# Side-chain changes in a minibinder against a TfoX N-terminal domain protein

The target, a TfoX N-terminal domain-containing protein from Roseobacteraceae: MGPVLLWRGRTGKEMGMAFDEGEAEILRTDLSGLKGLTEKAMFGGLCFFQNGNMIGGVRRAAEGGALMRVGKDNMKAALASDGVTPMVMGGRTMGGYVAVTREALADDLTRTRLLDMALTFTASLPPK

The starting minibinder: SKQAELAAEMSEEELKRAKKALKLFLKKIKENDGDDIDVDSEIQQMAVMLFPKTEKDMKELLKEVEKELKKLQ

The target site combined a largely hydrophobic sheet (M42, C47, F49, M54, L67) with loops bearing F43 and M89 through G95. Basic residues, including K40, R60, R69 and K72, offered polar partners. All structures and binding changes were predicted computationally, and none was confirmed by measurement. Each mutant was compared with the baseline, the best design up to that point.

## 1. I37M/Q45H/A47R

Once I37M/Q45H/A47R was in the sequence, predicted affinity was far lower, and the baseline stood. Binder I37 had rested against target M94, while Q45 had contacted target F49 and hydrogen-bonded to the M54 backbone. The mutant could not be placed reliably, so the responsible change remained unknown.

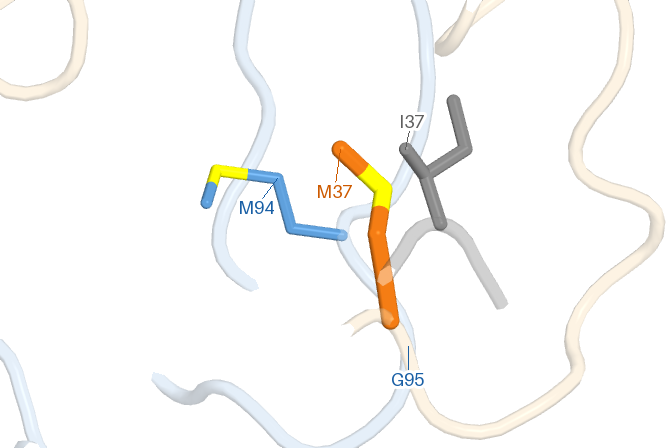
I37M beside target M94 and G95, with the old side chain gray, the new one orange and target residues blue. Only one of the repeated predictions is pictured each time, with dashes for its possible hydrogen bonds; some don't hold up in repeat predictions, and the text doesn't count them.

## 2. D35L/M58V

Against the target, D35L/M58V was predicted to perform on par with the baseline, and it was not kept. Binder position 35 only grazed target R92 with either side chain. The shorter V58 gave up methionine's packing against target M89 and G90, but binder F25 gained contact with G90, perhaps compensating.

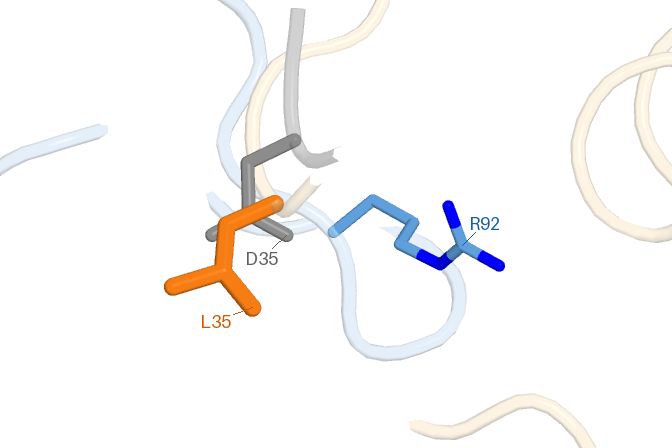
D35L near target R92, with the old binder laid onto the new pose.

## 3. E9V/E42F/I43Y

When E9V/E42F/I43Y was put into the binder, computed affinity fell steeply, and the changes were dropped. Binder position 42 traded a salt bridge with target K40 for packing against M42 and F43. Binder Y43 reached target M89, while V9 had no steady partner. The pose shifted and polar links to target R92 and K72 were rearranged, suggesting that added aromatic packing could not repay the disruption.

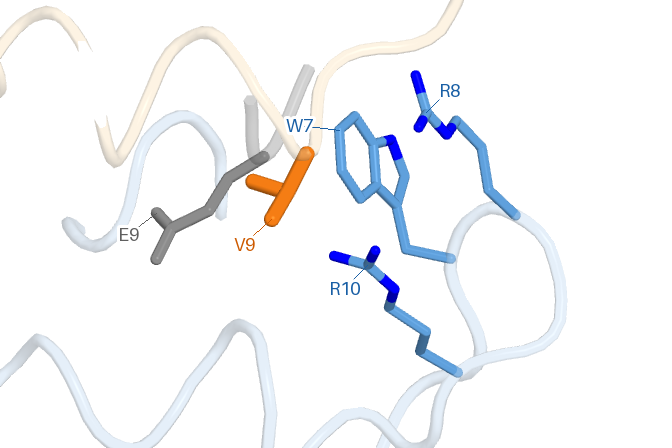
E9V with target W7, R8 and R10, the old binder overlaid on the new pose.

## 4. E42V/Q45M/L50I

Relative to the baseline, E42V/Q45M/L50I made the predicted interaction far weaker and was discarded. No trustworthy complex emerged. Valine could not reproduce the salt bridge to target K40, nor methionine the hydrogen bond to the target M54 backbone. Those losses were plausible causes, although the altered branching at binder position 50, beside target F43, may also have mattered.

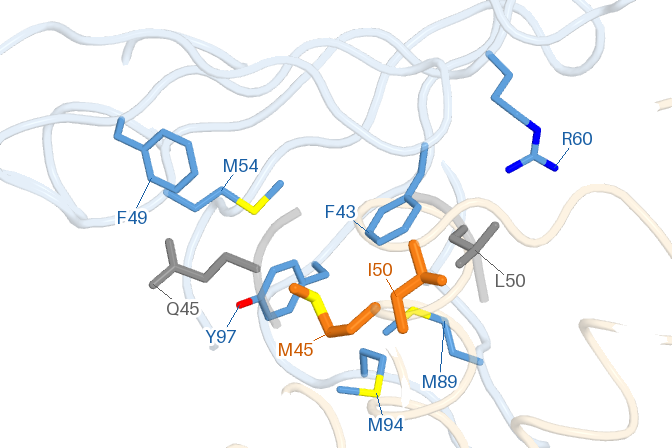
Q45M/L50I laid onto the earlier pose, with target F43, F49, M54 and R60.

## 5. I37Y/V48L/F51N

What I37Y/V48L/F51N did to predicted binding was strengthen it, and this mutant became the baseline. Binder Y37 kept its predecessor's contact with target M94, added R92, and formed backbone hydrogen bonds with T93 and G95. Binder L48 lay against target M94, whereas valine had touched M54, L67 and M89. Binder N51 exchanged phenylalanine's packing against target M89 for a hydrogen bond to E63, a good partner for an amide.

Binder V39 also gained a hydrogen bond to target Y97, and D40 a salt bridge to target R69. A better-anchored loop may have explained the gain, but no single change could be credited.

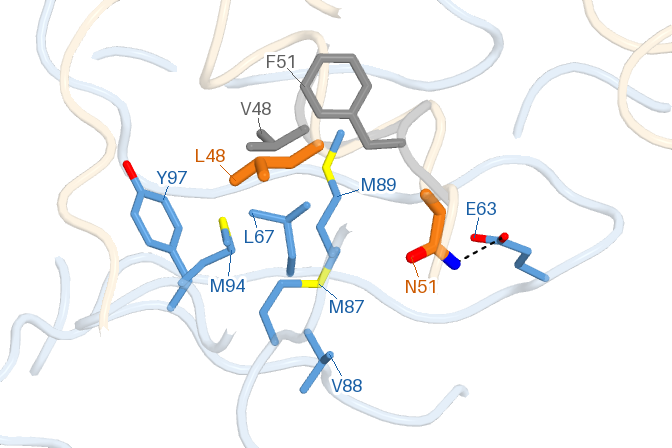
V48L/F51N among target E63, L67, M87, M89, M94 and Y97.

## 6. E9D/V39Y/M49Y

With E9D/V39Y/M49Y in the sequence, modelled affinity was lower, so the baseline stayed. Binder M49 had fitted against target G57, V58, R59 and L67. Tyrosine instead lay against M42, F43, G45 and C47, suggesting that its ring did not suit the flexible methionine's niche. Binder Y39 reached target M94, but F25 lost that partner as the pose shifted. Binder D9 remained peripheral.

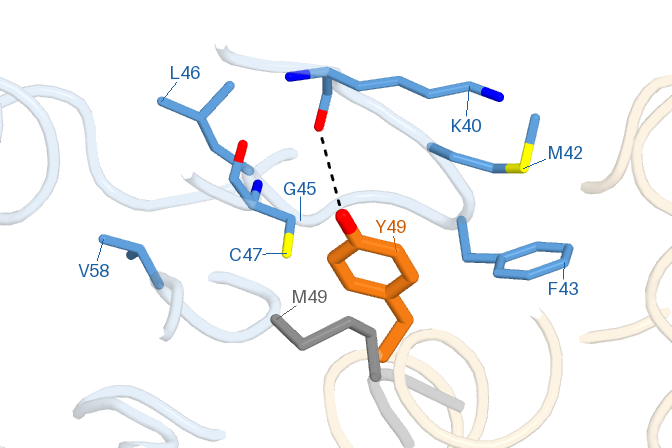
M49Y with target K40, M42, F43, G45, C47 and V58.

## 7. M10S/G34I

The M10S/G34I mutant performed far worse than the baseline in the prediction and was set aside. Serine lost the packing of binder M10 against target F43. Isoleucine touched target R92 and M94 in place of the glycine backbone's hydrogen bond to R92. Either reduced hydrophobic contact or a stiffer loop could have caused the accompanying shift in pose.

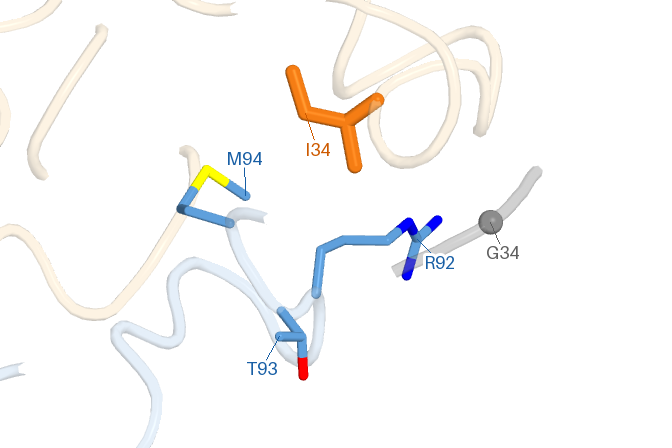
G34I near target R92, T93 and M94, with the old binder overlaid on the new pose.

## 8. A18F/A47L/T54Q

When A18F/A47L/T54Q entered the binder, predicted affinity dropped sharply, and the baseline held. Binder F18 engaged target F43, which alanine had only brushed, while positions 47 and 54 stayed marginal. The binder moved, and its D35 lost a backbone hydrogen bond to target T93. Enlarging both alanines may have crowded the space around F43.

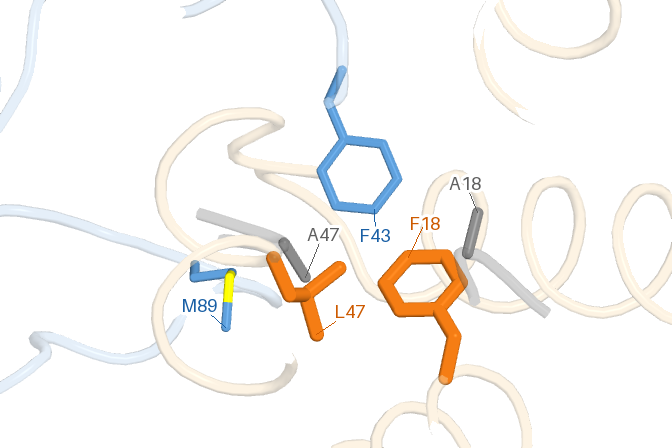
A18F/A47L beside target F43 and M89.

## 9. K2Q/D33N/K53R

Compared with the baseline, K2Q/D33N/K53R made the computed interaction much weaker and was rejected. Binder K2 had lacked a steady partner, D33 had skimmed target R92, and K53 had bonded to target G90 through its backbone. These contacts did not explain so large a loss, and the mutant's placement was uncertain.

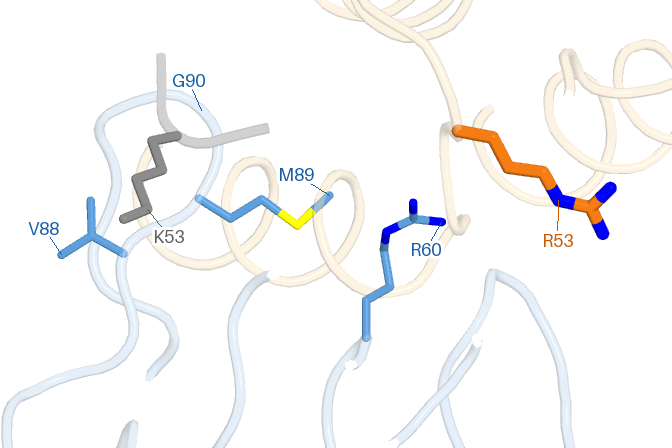
K53R laid onto the earlier pose, near target R60, V88, M89 and G90.

## 10. A8L/E42F/P52I

What A8L/E42F/P52I did to modelled binding was weaken it greatly, leaving the baseline in place. Binder A8 had made no lasting contact, but E42 had paired with target K40 and P52 had leaned on target M89. Losing the charge or proline's backbone restraint could have been costly, though no dependable structure was available to check.

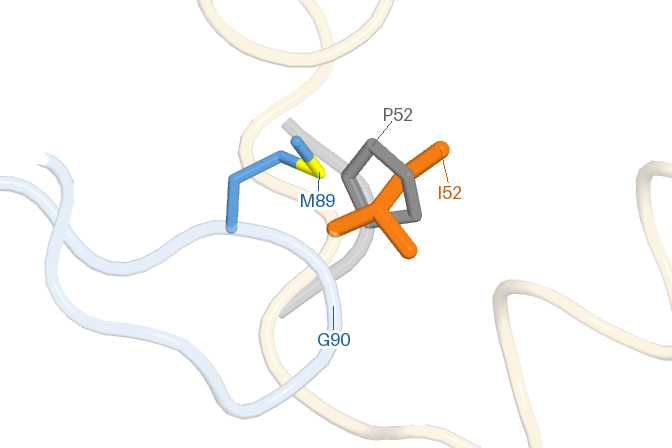
P52I beside target M89 and G90.

## 11. L48F/L50Y

Once L48F/L50Y was present, expected affinity was far lower, and neither change was kept. Both rings found partners: binder F48 met target M54, L67, M87 and Y97 instead of M94, and Y50 added target M17 and R60 to F43. However, the pose shifted, separating binder M10 from target F43 and breaking hydrogen bonds to target R92. The extra bulk apparently bought local contact at the expense of overall fit.

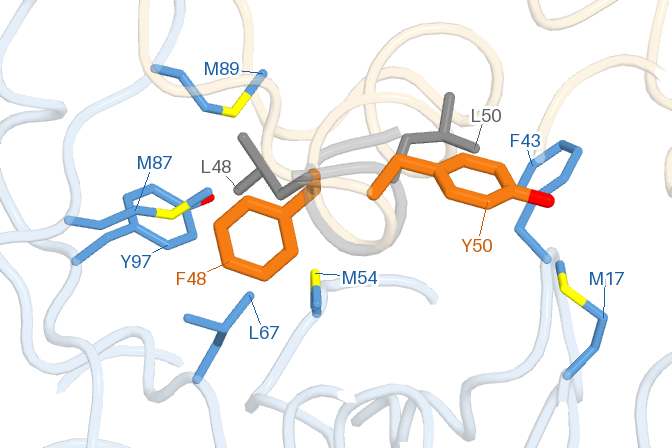
L48F/L50Y among target M17, F43, M54, L67, M87 and Y97.

## 12. E9D/D36N/L50V

Against the target, E9D/D36N/L50V was predicted to outperform the baseline and replaced it. Neutral binder N36 gave up aspartate's salt bridge to target K72, but its backbone hydrogen-bonded to K72 and T93. Binder V50 preserved packing against target F43, and D9 stayed at the fringe. Binder D33 gained a hydrogen bond to target R92, while N51 lost its bond to target E63. Better seating of the loop was a plausible explanation, although D36N was not tested alone.

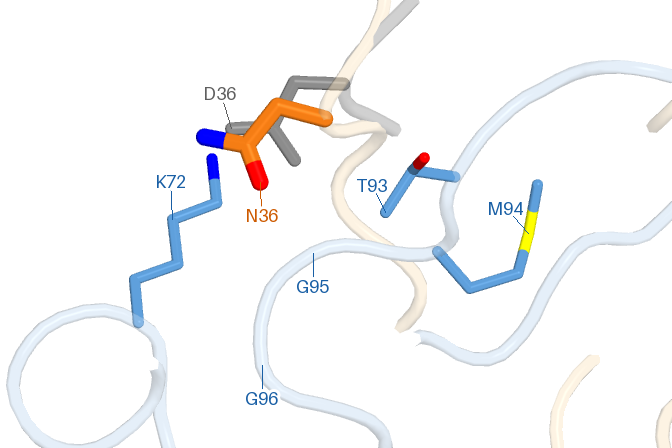
D36N with target K72 and T93 through G96.

## 13. D9E/N36E/Y37I

When D9E/N36E/Y37I was introduced, computed affinity fell, and the baseline was retained. Binder E9 and E36 formed salt bridges with target R60 and K72, respectively. Yet position 36 lost its backbone hydrogen bonds, and binder M10 left target F43 as the pose moved. Binder I37 kept the backbone pairing with target T93 and G95 but lost M94 packing and a hydrogen bond to R92. The new charge pairs seemingly did not offset these losses.

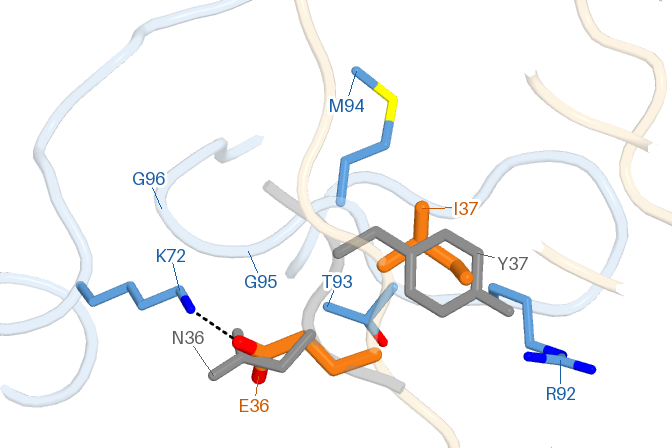
N36E/Y37I with target K72 and R92 through G96.

## 14. M10L/E14Y/A18I

Relative to the baseline, M10L/E14Y/A18I made the predicted interaction far weaker and was not adopted. Binder E14 had lain against target M42 and F43 and hydrogen-bonded to the F43 backbone, whereas tyrosine scarcely reached M42. In the displaced pose, binder L10 met target R10 instead of F43, although I18 still touched that ring. A disrupted enclosure of target F43 probably contributed.

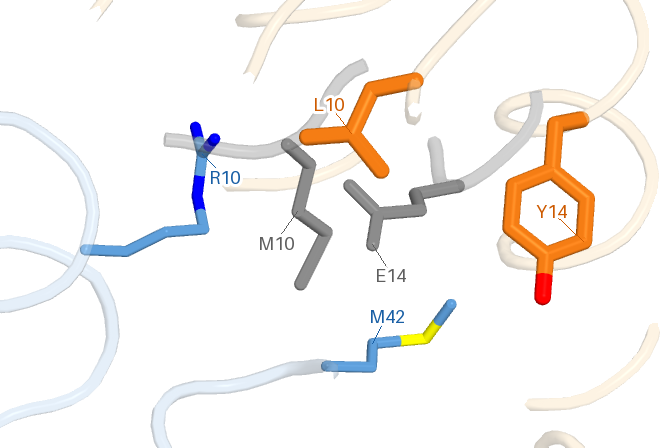
M10L/E14Y near target R10 and M42, with the old binder overlaid on the new pose.

## 15. D40Q/A47Y/P52I

What D40Q/A47Y/P52I did to predicted binding was weaken it severely, so the baseline remained. Glutamine removed the charge with which binder D40 had paired with target R69 and K128. The other changes added bulk near target F43 and removed the proline adjoining target M89 and G90. Each was a possible cause, but the complex could not be modelled with confidence.

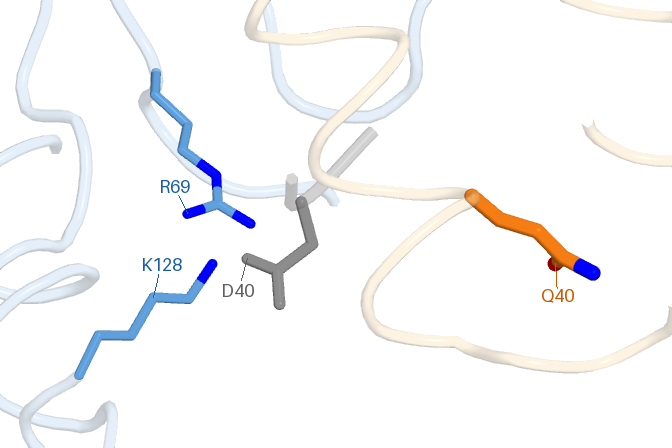
D40Q laid onto the earlier pose, beside target R69 and K128.

## 16. Y37I/V50L

Once Y37I/V50L was in the sequence, predicted affinity was higher, and both changes were kept. Binder I37 lost tyrosine's hydrogen bond to target R92 but retained the R92 and M94 packing and the backbone pairing with T93 and G95, so those contacts did not require a ring. Binder L50 stayed against target F43 and added a backbone hydrogen bond to R60. Because Y37I had also appeared in losing mutant 13, and L50V in winning mutant 12, neither position could be judged apart from its accompanying changes.

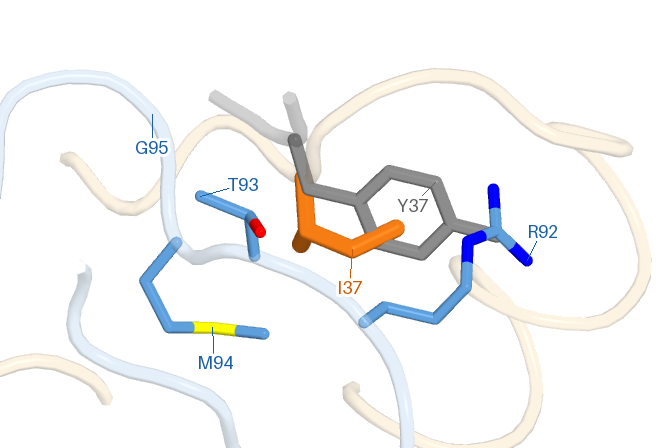
Y37I beside target R92, T93, M94 and G95.

## The best design and the target's preferences

Mutant 16 was the best overall and was predicted to bind far better than the start, with a confidently modelled interface. Its net changes were E9D/D36N/V48L/F51N.

Its sequence: SKQAELAADMSEEELKRAKKALKLFLKKIKENDGDNIDVDSEIQQMALMLNPKTEKDMKELLKEVEKELKKLQ

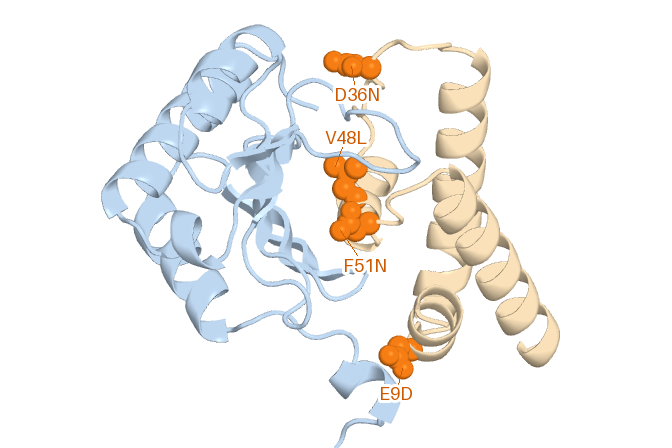
The final complex, with the target pale blue, the binder pale orange and side chains differing from the start as orange spheres.

The predictions favored flexible or aliphatic hydrophobic side chains at the center: binder M46, L48 and M49 against the target sheet, and M10 and L50 around target F43, accompanied by hydrogen-bonding E14 and small alanines at 18 and 47. Along the target's M89 to G95 loop, they favored packing from binder F25, I37 and P52, backbone pairing through positions 37, 52 and 53, and a neutral amide at 36. The preferred polar partners were acidic binder D40 and E42 for target R69 and K40, and amides Q45 and N51 for target Y97 and E63.

The predictions disfavored mutants that removed those acids, replaced binder Q45 or P52, enlarged the two alanines, or put aromatic rings at positions 48 to 50. Since changes always came in groups, these preferences were inferences, but together they pointed to side chains that fitted the site without disturbing its backbone hydrogen bonds.